Design review of a nanobody against a Vibrio dehydrogenase

The starting design is a nanobody (VHH) that sits against a Vibrio dehydrogenase mainly through its CDR2 and CDR3 loops. Every structure and outcome described here is a computed prediction, and none is a laboratory measurement.

Target sequence: MSYNAQEQAVIDTVNYYITGVESKKDAKENIEKAFYSSTNLHSVGADGTLEFLPRDALVQYVTGDMPETIGEILAVEVINDMALVKVRLILKEFDFFDYLTLLKLDSGWKIVSKTFTIIDK

Starting nanobody: DVQLVESGGGLVQPGGSLRLSCAASGFTFSRVNMGWFRQAPGKEREFIGAIRGSSGKAFYAVSVKGRFTISRDNSKNTLYLQMNSLRPEDTAVYYCAATASIFLTIPNLYDYWGQGTLVTVSS

The predicted pose of the binder on its target:
Amino acid sequence: MSYNAQEQAVIDTVNYYITGVESKKDAKENIEKAFYSSTNLHSVGADGTLEFLPRDALVQYVTGDMPETIGEILAVEVINDMALVKVRLILKEFDFFDYLTLLKLDSGWKIVSKTFTIIDK
Amino acid sequence: DVQLVESGGGLVQPGGSLRLSCAASGFTFSRVNMGWFRQAPGKEREFIGAIRGSSGKAFYAVSVKGRFTISRDNSKNTLYLQMNSLRPEDTAVYYCAATASIFLTIPNLYDYWGQGTLVTVSS
């Protein structure tokens, strides 16, 4: 599959996230390269309400007891200075599915929102 | 008021078994994620395992997988931890906890905690 320069730049940013999750080593540095500092993670909590977590909760999860993970980019869409990327994180007992939105800032592409869910196996 | 009360702790010989109970009240038990944590003297609180309310699927730390089993009885609003093949390093205060979060291994995301029950494994 061939990507244009804008698509590749977006993929490079998302790959910092995937690398951080897969390797665990330098996870904080890689996640901070991918995610804008104030980015929040959104999901439906167990009680059916919105769960709203800061980026640093992701870092804590990845560096803690997060199981072995393989990341997969499912789709990339770029419109001007905005992008959508779909990611699957594959774990033994469940998968994460992410809808990531990105903006092209002067500092480069950054993830500015993560909305996600899990599917138990 | 939400309350979590652990029971079933005690003294047991290495290789023995114990079953801990966590009686829950003040929330919809069947929808909330529940976890077990332990804390040995001078150590950080350690994730043991958790059960997802929506699916009933249980997840375990590597250190206890195969030896410990989490289950629940929704009719009694009670969470259980069956501990088999106990070792001296399992000695700790055991806590049950409840969270709405899908990040089940992070203690700071658990909103409600029990008082703990002491498990001592010694010869």
């Amino acid at each position: 599959m061939s990507y244009n320069a804008q698509e590749q730049a977006v993929i490079d940013t998302v790959n910092y996230y995937i690398t951080g999750v897969e390797s665990k080593k330098d996870a904080k540095e890689n996640i901070e390269k991918a995610f804008y500092s104030s980015t929040n993670l959104h999901s439906v909590g167990a009680d059916g309400t919105l769960e709203f977590l800061p980026r640093d909760a992701l870092v804590q999860y990845v560096t803690g007891d997060m199981p072995e993970t393989i990341g997969e980019i499912l789709a990339v869409e770029v419109i001007n200075d905005m992008a959508l990327v779909k990611v699957r994180l594959i774990l033994k007992e469940f998968d994460f599915f992410d809808y990531l939105t990105l903006l092209k800032l002067d500092s480069g592409w950054k993830i500015v929102s993560k909305t996600f869910t899990i599917i138990d196996k | 008021d939400v309350q979590l009360v652990e029971s079933g702790g005690g003294l047991v010989q290495p290789g023995g078994s114990l079953r801990l109970s966590c009686a829950a009240s003040g929330f919809t038990f069947s929808r909330v994620n529940m976890g077990w944590f332990r804390q040995a003297p001078g150590k950080e609180r350690e994730f043991i395992g958790a059960i997802r309310g929506s699916s009933g699927k249980a997840f375990y730390a590597v250190s206890v997988k195969g030896r410990f089993t989490i289950s629940r009885d929704n009719s009694k609003n009670t969470l259980y931890l069956q501990m088999n093949s106990l070792r001296p390093e399992d000695t700790a205060v055991y806590y049950c906890a409840a969270t709405a979060s899908i990040f089940l291994t992070i203690p700071n995301l658990y909103d409600y905690w029990g008082q703990g029950t002491l498990v001592t494994v010694s010869s």

Residues are numbered sequentially along each chain, not by an antibody scheme. In CDR3, Phe103 lies among hydrophobic side chains from the target's strands and a helix, with Ile102, Thr105, Ile106 and Leu109 resting on the surface nearby. The binder's Ala100 and Ser101 hydrogen-bond to target Ala46 and Glu51, respectively. In CDR2, Arg52, Ser55 and Lys57 face an acidic patch formed by target Glu93 and Asp120, while Phe59 lies against target Glu93 and Phe94. CDR1 reaches target Asp47 through Arg31.

Round 1 combines Ala100→Ser and Leu109→Ala in CDR3, and predicted binding is weaker than for the starting design. Originally, Ala100 makes a backbone-to-backbone hydrogen bond with target Ala46, and Leu109 rests on target Leu53. The variant cannot be placed reliably, so its contacts are unknown. Shortening the leucine plausibly sacrifices hydrophobic contact, but this round does not separate the two edits.

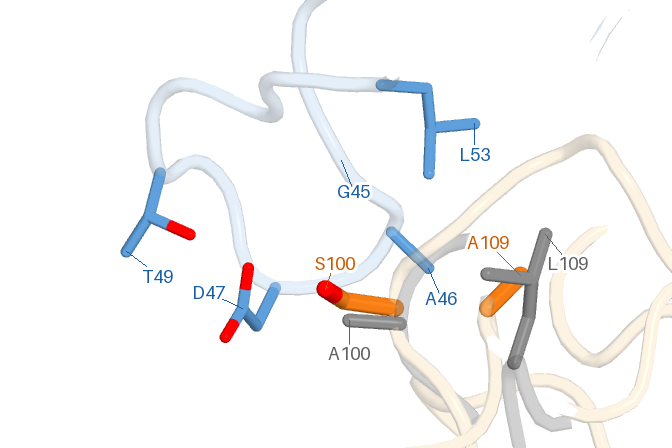
Ala100→Ser and Leu109→Ala near target Ala46, Asp47 and Leu53, with old side chains in gray, new ones in orange and target residues in blue. The close-ups each come from a single predicted structure, whose polar contacts are dashed; the description keeps to bonds found in a majority of the models.

Round 2 tries Thr105→Arg in CDR3, and the modelled interface deteriorates. Threonine lies against Asp65 in a target loop. Arginine might seem a natural partner for that acid, but no dependable pose emerges to support a salt bridge. The long side chain may simply be hard to accommodate here.

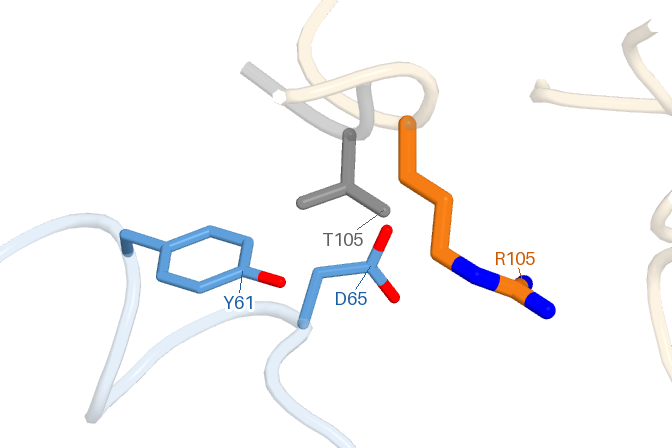
Thr105→Arg beside target Tyr61 and Asp65.

In round 3, Leu109→Asp is expected to reduce affinity. The contact between this leucine and target Leu53 is hydrophobic, and aspartate offers a shorter, charged group that is costly to remove from water. The variant's placement is uncertain, but the result suggests a preference for a nonpolar side chain.

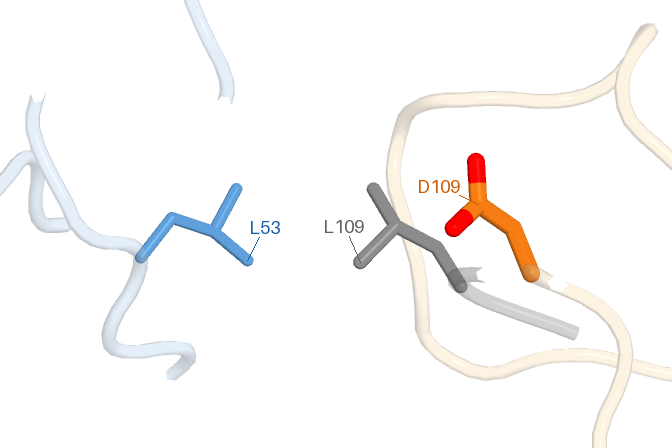
Leu109→Asp opposite target Leu53.

Round 4 makes Phe103→Asn, and predicted binding is weaker. The phenylalanine ring nestles among target Leu41, Leu53, Leu58, Tyr61, Phe96 and Phe116. No reliable arrangement is found with asparagine, whose small polar amide probably neither fills this hydrophobic pocket nor finds enough hydrogen-bond partners inside it.

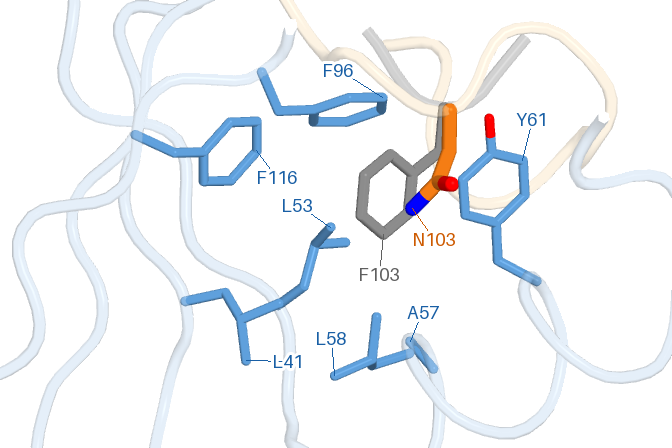
Phe103→Asn among target Leu41, Leu53, Leu58, Tyr61, Phe96 and Phe116.

With Ser101→Gly in round 5, predicted binding is essentially unchanged. The CDR3 serine hydrogen-bonds to target Glu51, whereas glycine only grazes that residue. This particular bond therefore seems dispensable, although removing it brings no gain and serine stays.

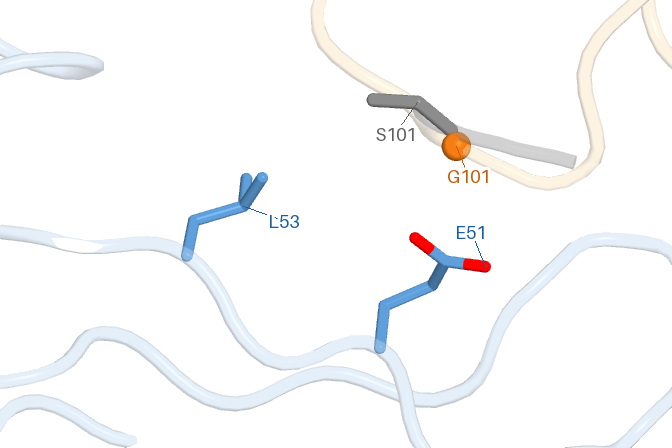
Ser101→Gly next to target Glu51 and Leu53.

Round 6 puts Ser55→Tyr into CDR2, and the modelled interface deteriorates. Serine hydrogen-bonds to target Asp120, while the tyrosine's contacts cannot be assigned with confidence. Tyrosine also has a hydroxyl, but carries it at the end of a bulky ring, probably too far out to make the same bond.

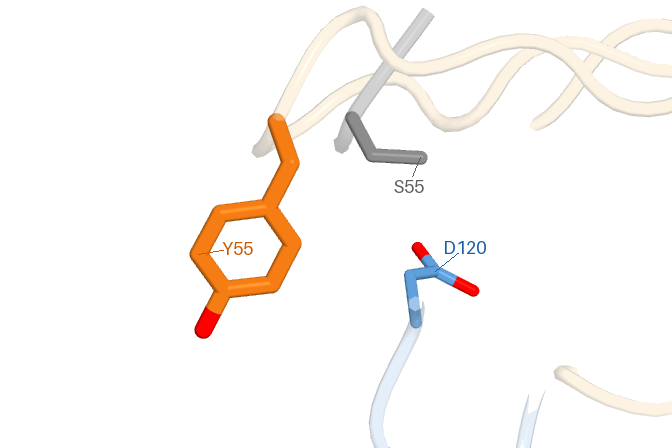
Ser55→Tyr beside target Asp120.

Round 7 introduces Arg52→Trp, also in CDR2, which is expected to reduce affinity. Arginine lies along target Ile118 and Asp120 and forms a salt bridge with the latter. The variant has no trustworthy pose, but a neutral indole cannot replace that charge pairing, and its rigid bulk may add to the cost.

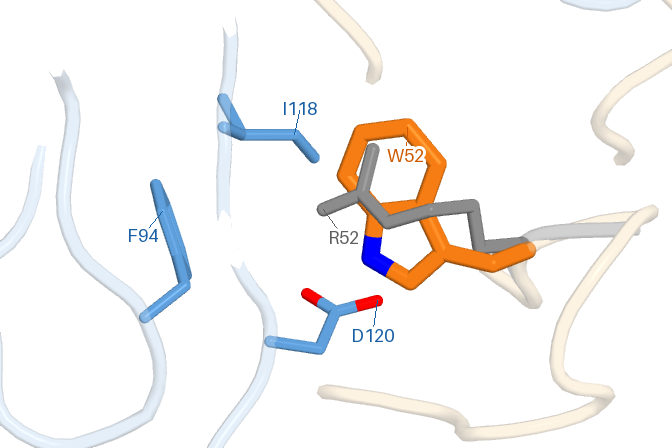
Arg52→Trp, laid onto the earlier design's pose, with target Phe94, Ile118 and Asp120.

In round 8, the edit is Asn33→Arg in CDR1, and predicted binding is weaker. Asparagine makes only glancing contact with target Ala46, and where the arginine settles is unclear. The contacts do not explain this result.

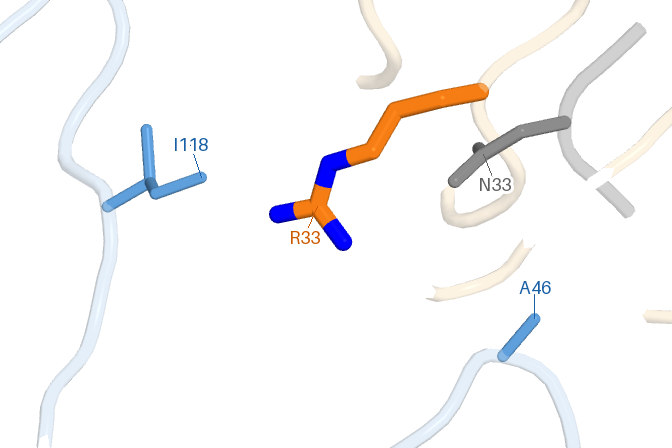
Asn33→Arg near target Ala46 and Ile118.

Round 9 tests Arg52→Tyr, and the modelled interface deteriorates. Tyrosine could in principle lie on target Ile118 and hydrogen-bond to Asp120, but the prediction is too uncertain to show either. As with tryptophan, losing the salt bridge is a likely cause.

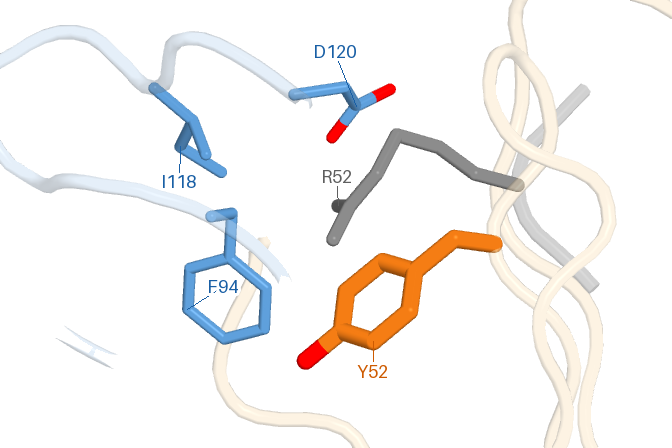
Arg52→Tyr facing target Phe94, Ile118 and Asp120.

Round 10 makes Ile106→Leu in CDR3, and predicted binding is stronger. Both side chains rest against Gln60 and Tyr61 on the target helix, so no new partner accounts for the gain. Leucine branches one carbon farther from the backbone, which may fit this surface or the loop's shape better. The variant replaces the starting design as the best design so far.

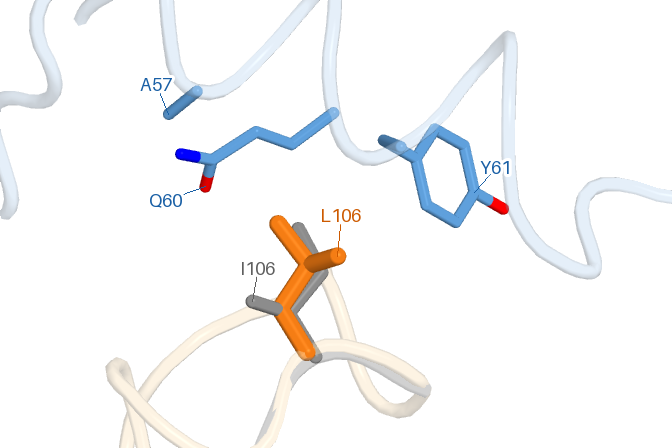
Ile106→Leu against target Ala57, Gln60 and Tyr61.

In round 11, Arg52→Leu is expected to reduce affinity sharply. Leucine keeps some of the hydrocarbon character with which arginine meets target Ile118, but lacks its reach and the charge that pairs with Asp120. Those losses are the probable explanation, though the variant yields no credible pose to confirm it.

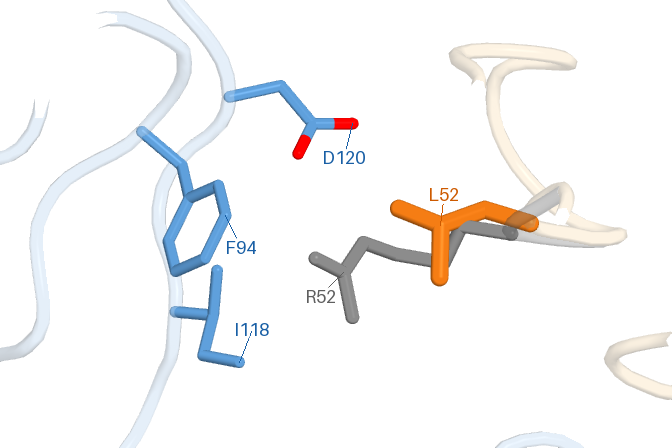
Arg52→Leu with target Phe94, Ile118 and Asp120.

Round 12 tries Ile102→Ser in CDR3, and the modelled interface improves greatly. In the best design so far, isoleucine contacts target Phe96, Phe116 and Ile118, while its backbone hydrogen-bonds to Glu51. Serine retains the backbone bond and the Phe116 contact, gives up the other packing, and adds side-chain hydrogen bonds to target Ser43 and Glu51. Satisfying these polar groups beside the hydrophobic pocket appears to be worth much more than the lost nonpolar contact. Ser102 is carried forward with Leu106.

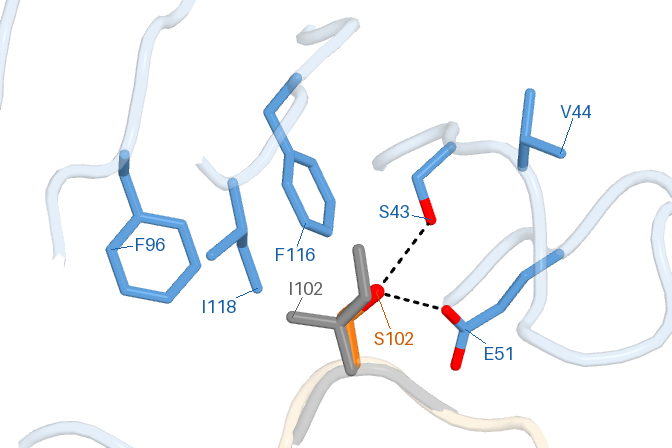
Ile102→Ser among target Ser43, Glu51, Phe96, Phe116 and Ile118.

With Arg52→Lys in round 13, predicted binding is weaker. Lysine preserves the salt bridge to target Asp120 but loses arginine's close packing against Ile118 and Asp120. Positive charge alone therefore seems insufficient, and the broad, flat guanidinium group probably contributes shape as well. Arginine stays.

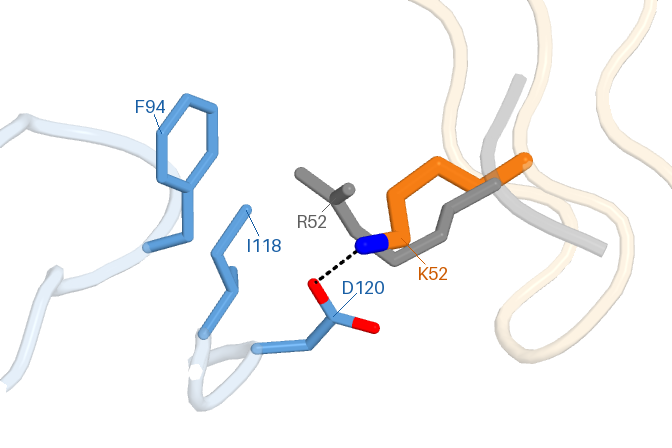
Arg52→Lys near target Phe94, Ile118 and Asp120.

Round 14 pairs Phe29→Ile with Val32→Leu in CDR1, and together they are expected to enhance affinity. Binder position 29 has no consistent contact with the target before or after. Val32 brushes target Ala46, and the longer leucine brushes Asp47 as well. Such faint contacts explain little. A change in how CDR1 sits is possible, but neither edit can be credited alone. Both join the best design so far.

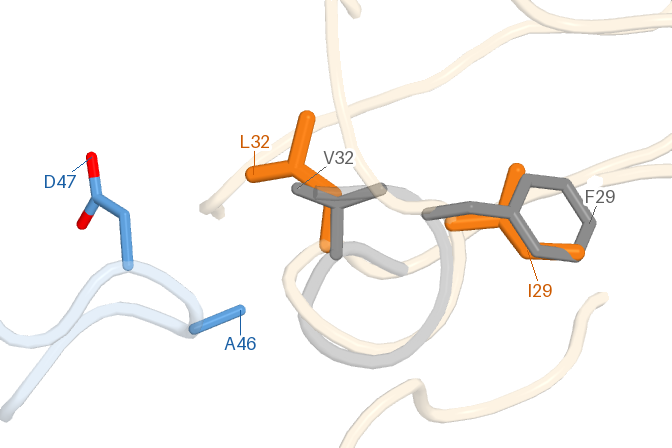
Phe29→Ile and Val32→Leu with target Ala46 and Asp47.

Round 15 combines Arg52→Lys with Leu109→Ile, and the modelled interface deteriorates markedly. Lysine keeps the salt bridge and contact with target Asp120, but meets Phe94 instead of Ile118. Isoleucine only skims target Leu53, on which leucine rests firmly. Elsewhere, binder Ser55 loses its hydrogen bond to target Asp120, binder Lys57 loses its packing on that residue, and binder Ser102 loses its bond to target Ser43.

A new hydrogen bond from binder Ser54 to target Asp120 and a contact between binder Leu106 and target Ala57 do not compensate. Two conservative edits thus seem to unsettle both loops. Lysine is already unfavorable alone in round 13, but the isoleucine's share is not isolated. Neither edit is kept.

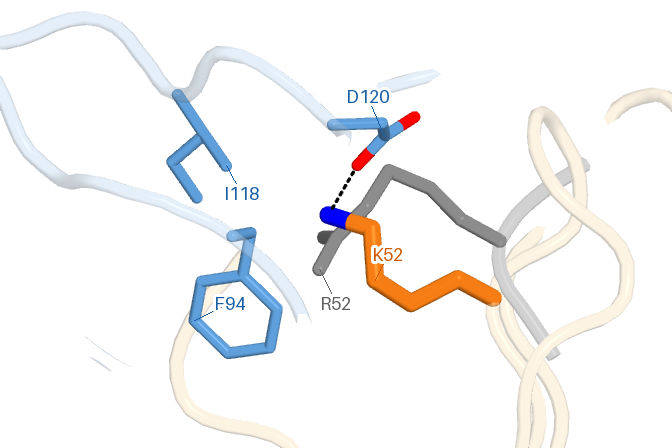
Arg52→Lys beside target Phe94, Ile118 and Asp120.

Round 16 makes Ala100→Ser by itself, and predicted binding stays about the same. Either residue lies against target Asp47 and bonds to Ala46 through the backbone, an interaction that needs no particular side chain. This points to Leu109→Ala as the likelier cause of the loss in round 1, although the surrounding design has since changed. Alanine is retained.

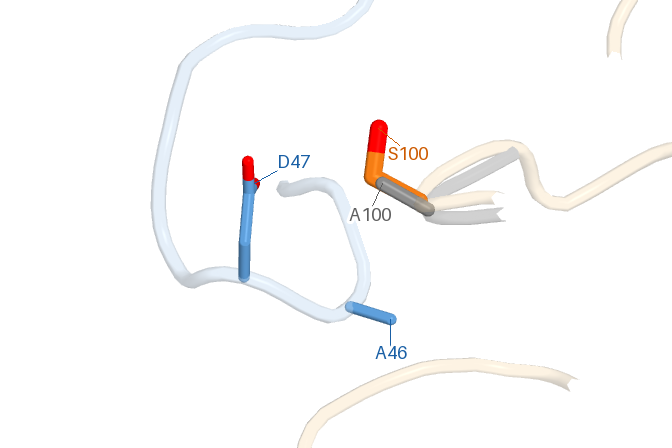
Ala100→Ser alongside target Ala46 and Asp47.

In round 17, Ser102→Val is expected to reduce affinity. Valine keeps the backbone bond to target Glu51 and contacts Phe116 and Ile118, much as the original isoleucine does, but has no hydroxyl for Ser43 and Glu51. This supports the inference that side-chain hydrogen bonding matters more here than added hydrophobic surface, and serine stays.

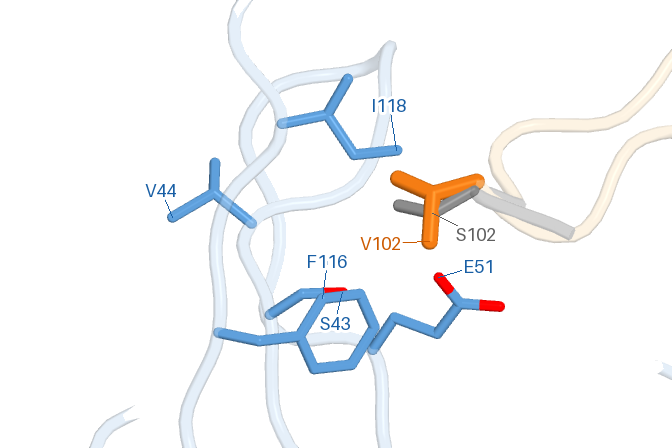
Ser102→Val among target Ser43, Glu51, Phe116 and Ile118.

Round 18 tries Thr105→Ser, and the modelled interface holds about level. Threonine by now rests on target Tyr61 and Asp65, whereas serine, a methyl group smaller, touches both only lightly. That packing seems to contribute little, and the edit is not carried forward.

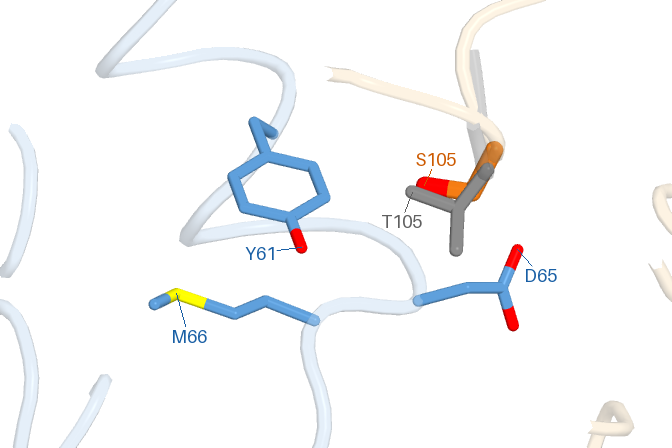
Thr105→Ser near target Tyr61, Asp65 and Met66.

The best design overall is the one from round 14, carrying Phe29→Ile, Val32→Leu, Ile102→Ser and Ile106→Leu. Its predicted binding is far stronger than that of the starting design, and its interface is modelled with moderate confidence.

Final nanobody: DVQLVESGGGLVQPGGSLRLSCAASGFTISRLNMGWFRQAPGKEREFIGAIRGSSGKAFYAVSVKGRFTISRDNSKNTLYLQMNSLRPEDTAVYYCAATASSFLTLPNLYDYWGQGTLVTVSS

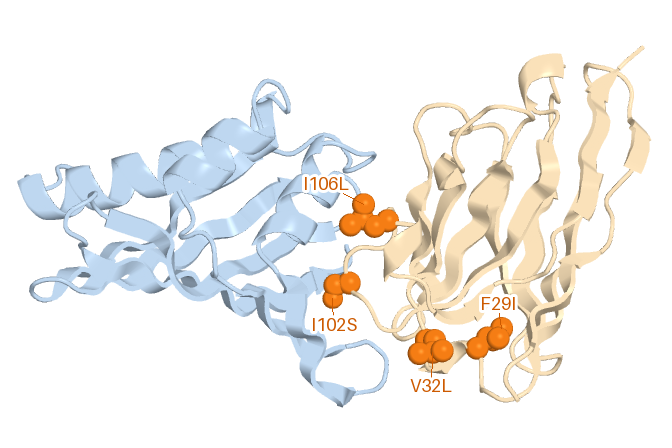
The whole final complex, with the target in pale blue, the binder in pale orange and side chains that differ from the start as orange spheres.

Against this target, the predictions favor a CDR3 that combines hydrophobic packing with a well-placed hydroxyl. Phe103 occupies the pocket between the target's strands and helix, Leu106 lies on target Gln60 and Tyr61, and Leu109 covers target Leu53. At binder position 102, serine is preferred to isoleucine or valine, apparently because it bonds to target Ser43 and Glu51.

In CDR2, they favor Arg52, which supplies both a charge for target Asp120 and packing on Ile118, with a small hydrogen-bonding residue at position 55. Binder Lys57 and Phe59 also sit in the interface but are untested. In CDR1, Ile29 and Leu32 are supported only as a pair. There is some latitude among small residues, with serine tolerated at binder positions 100 and 105 and glycine at 101.

The predictions argue against replacing Arg52, even with lysine, against a small polar residue at binder position 103, and against alanine or aspartate at 109. They also disfavor the large side chains tried at binder positions 33, 55 and 105, even where an acidic target residue nearby looks like a ready partner.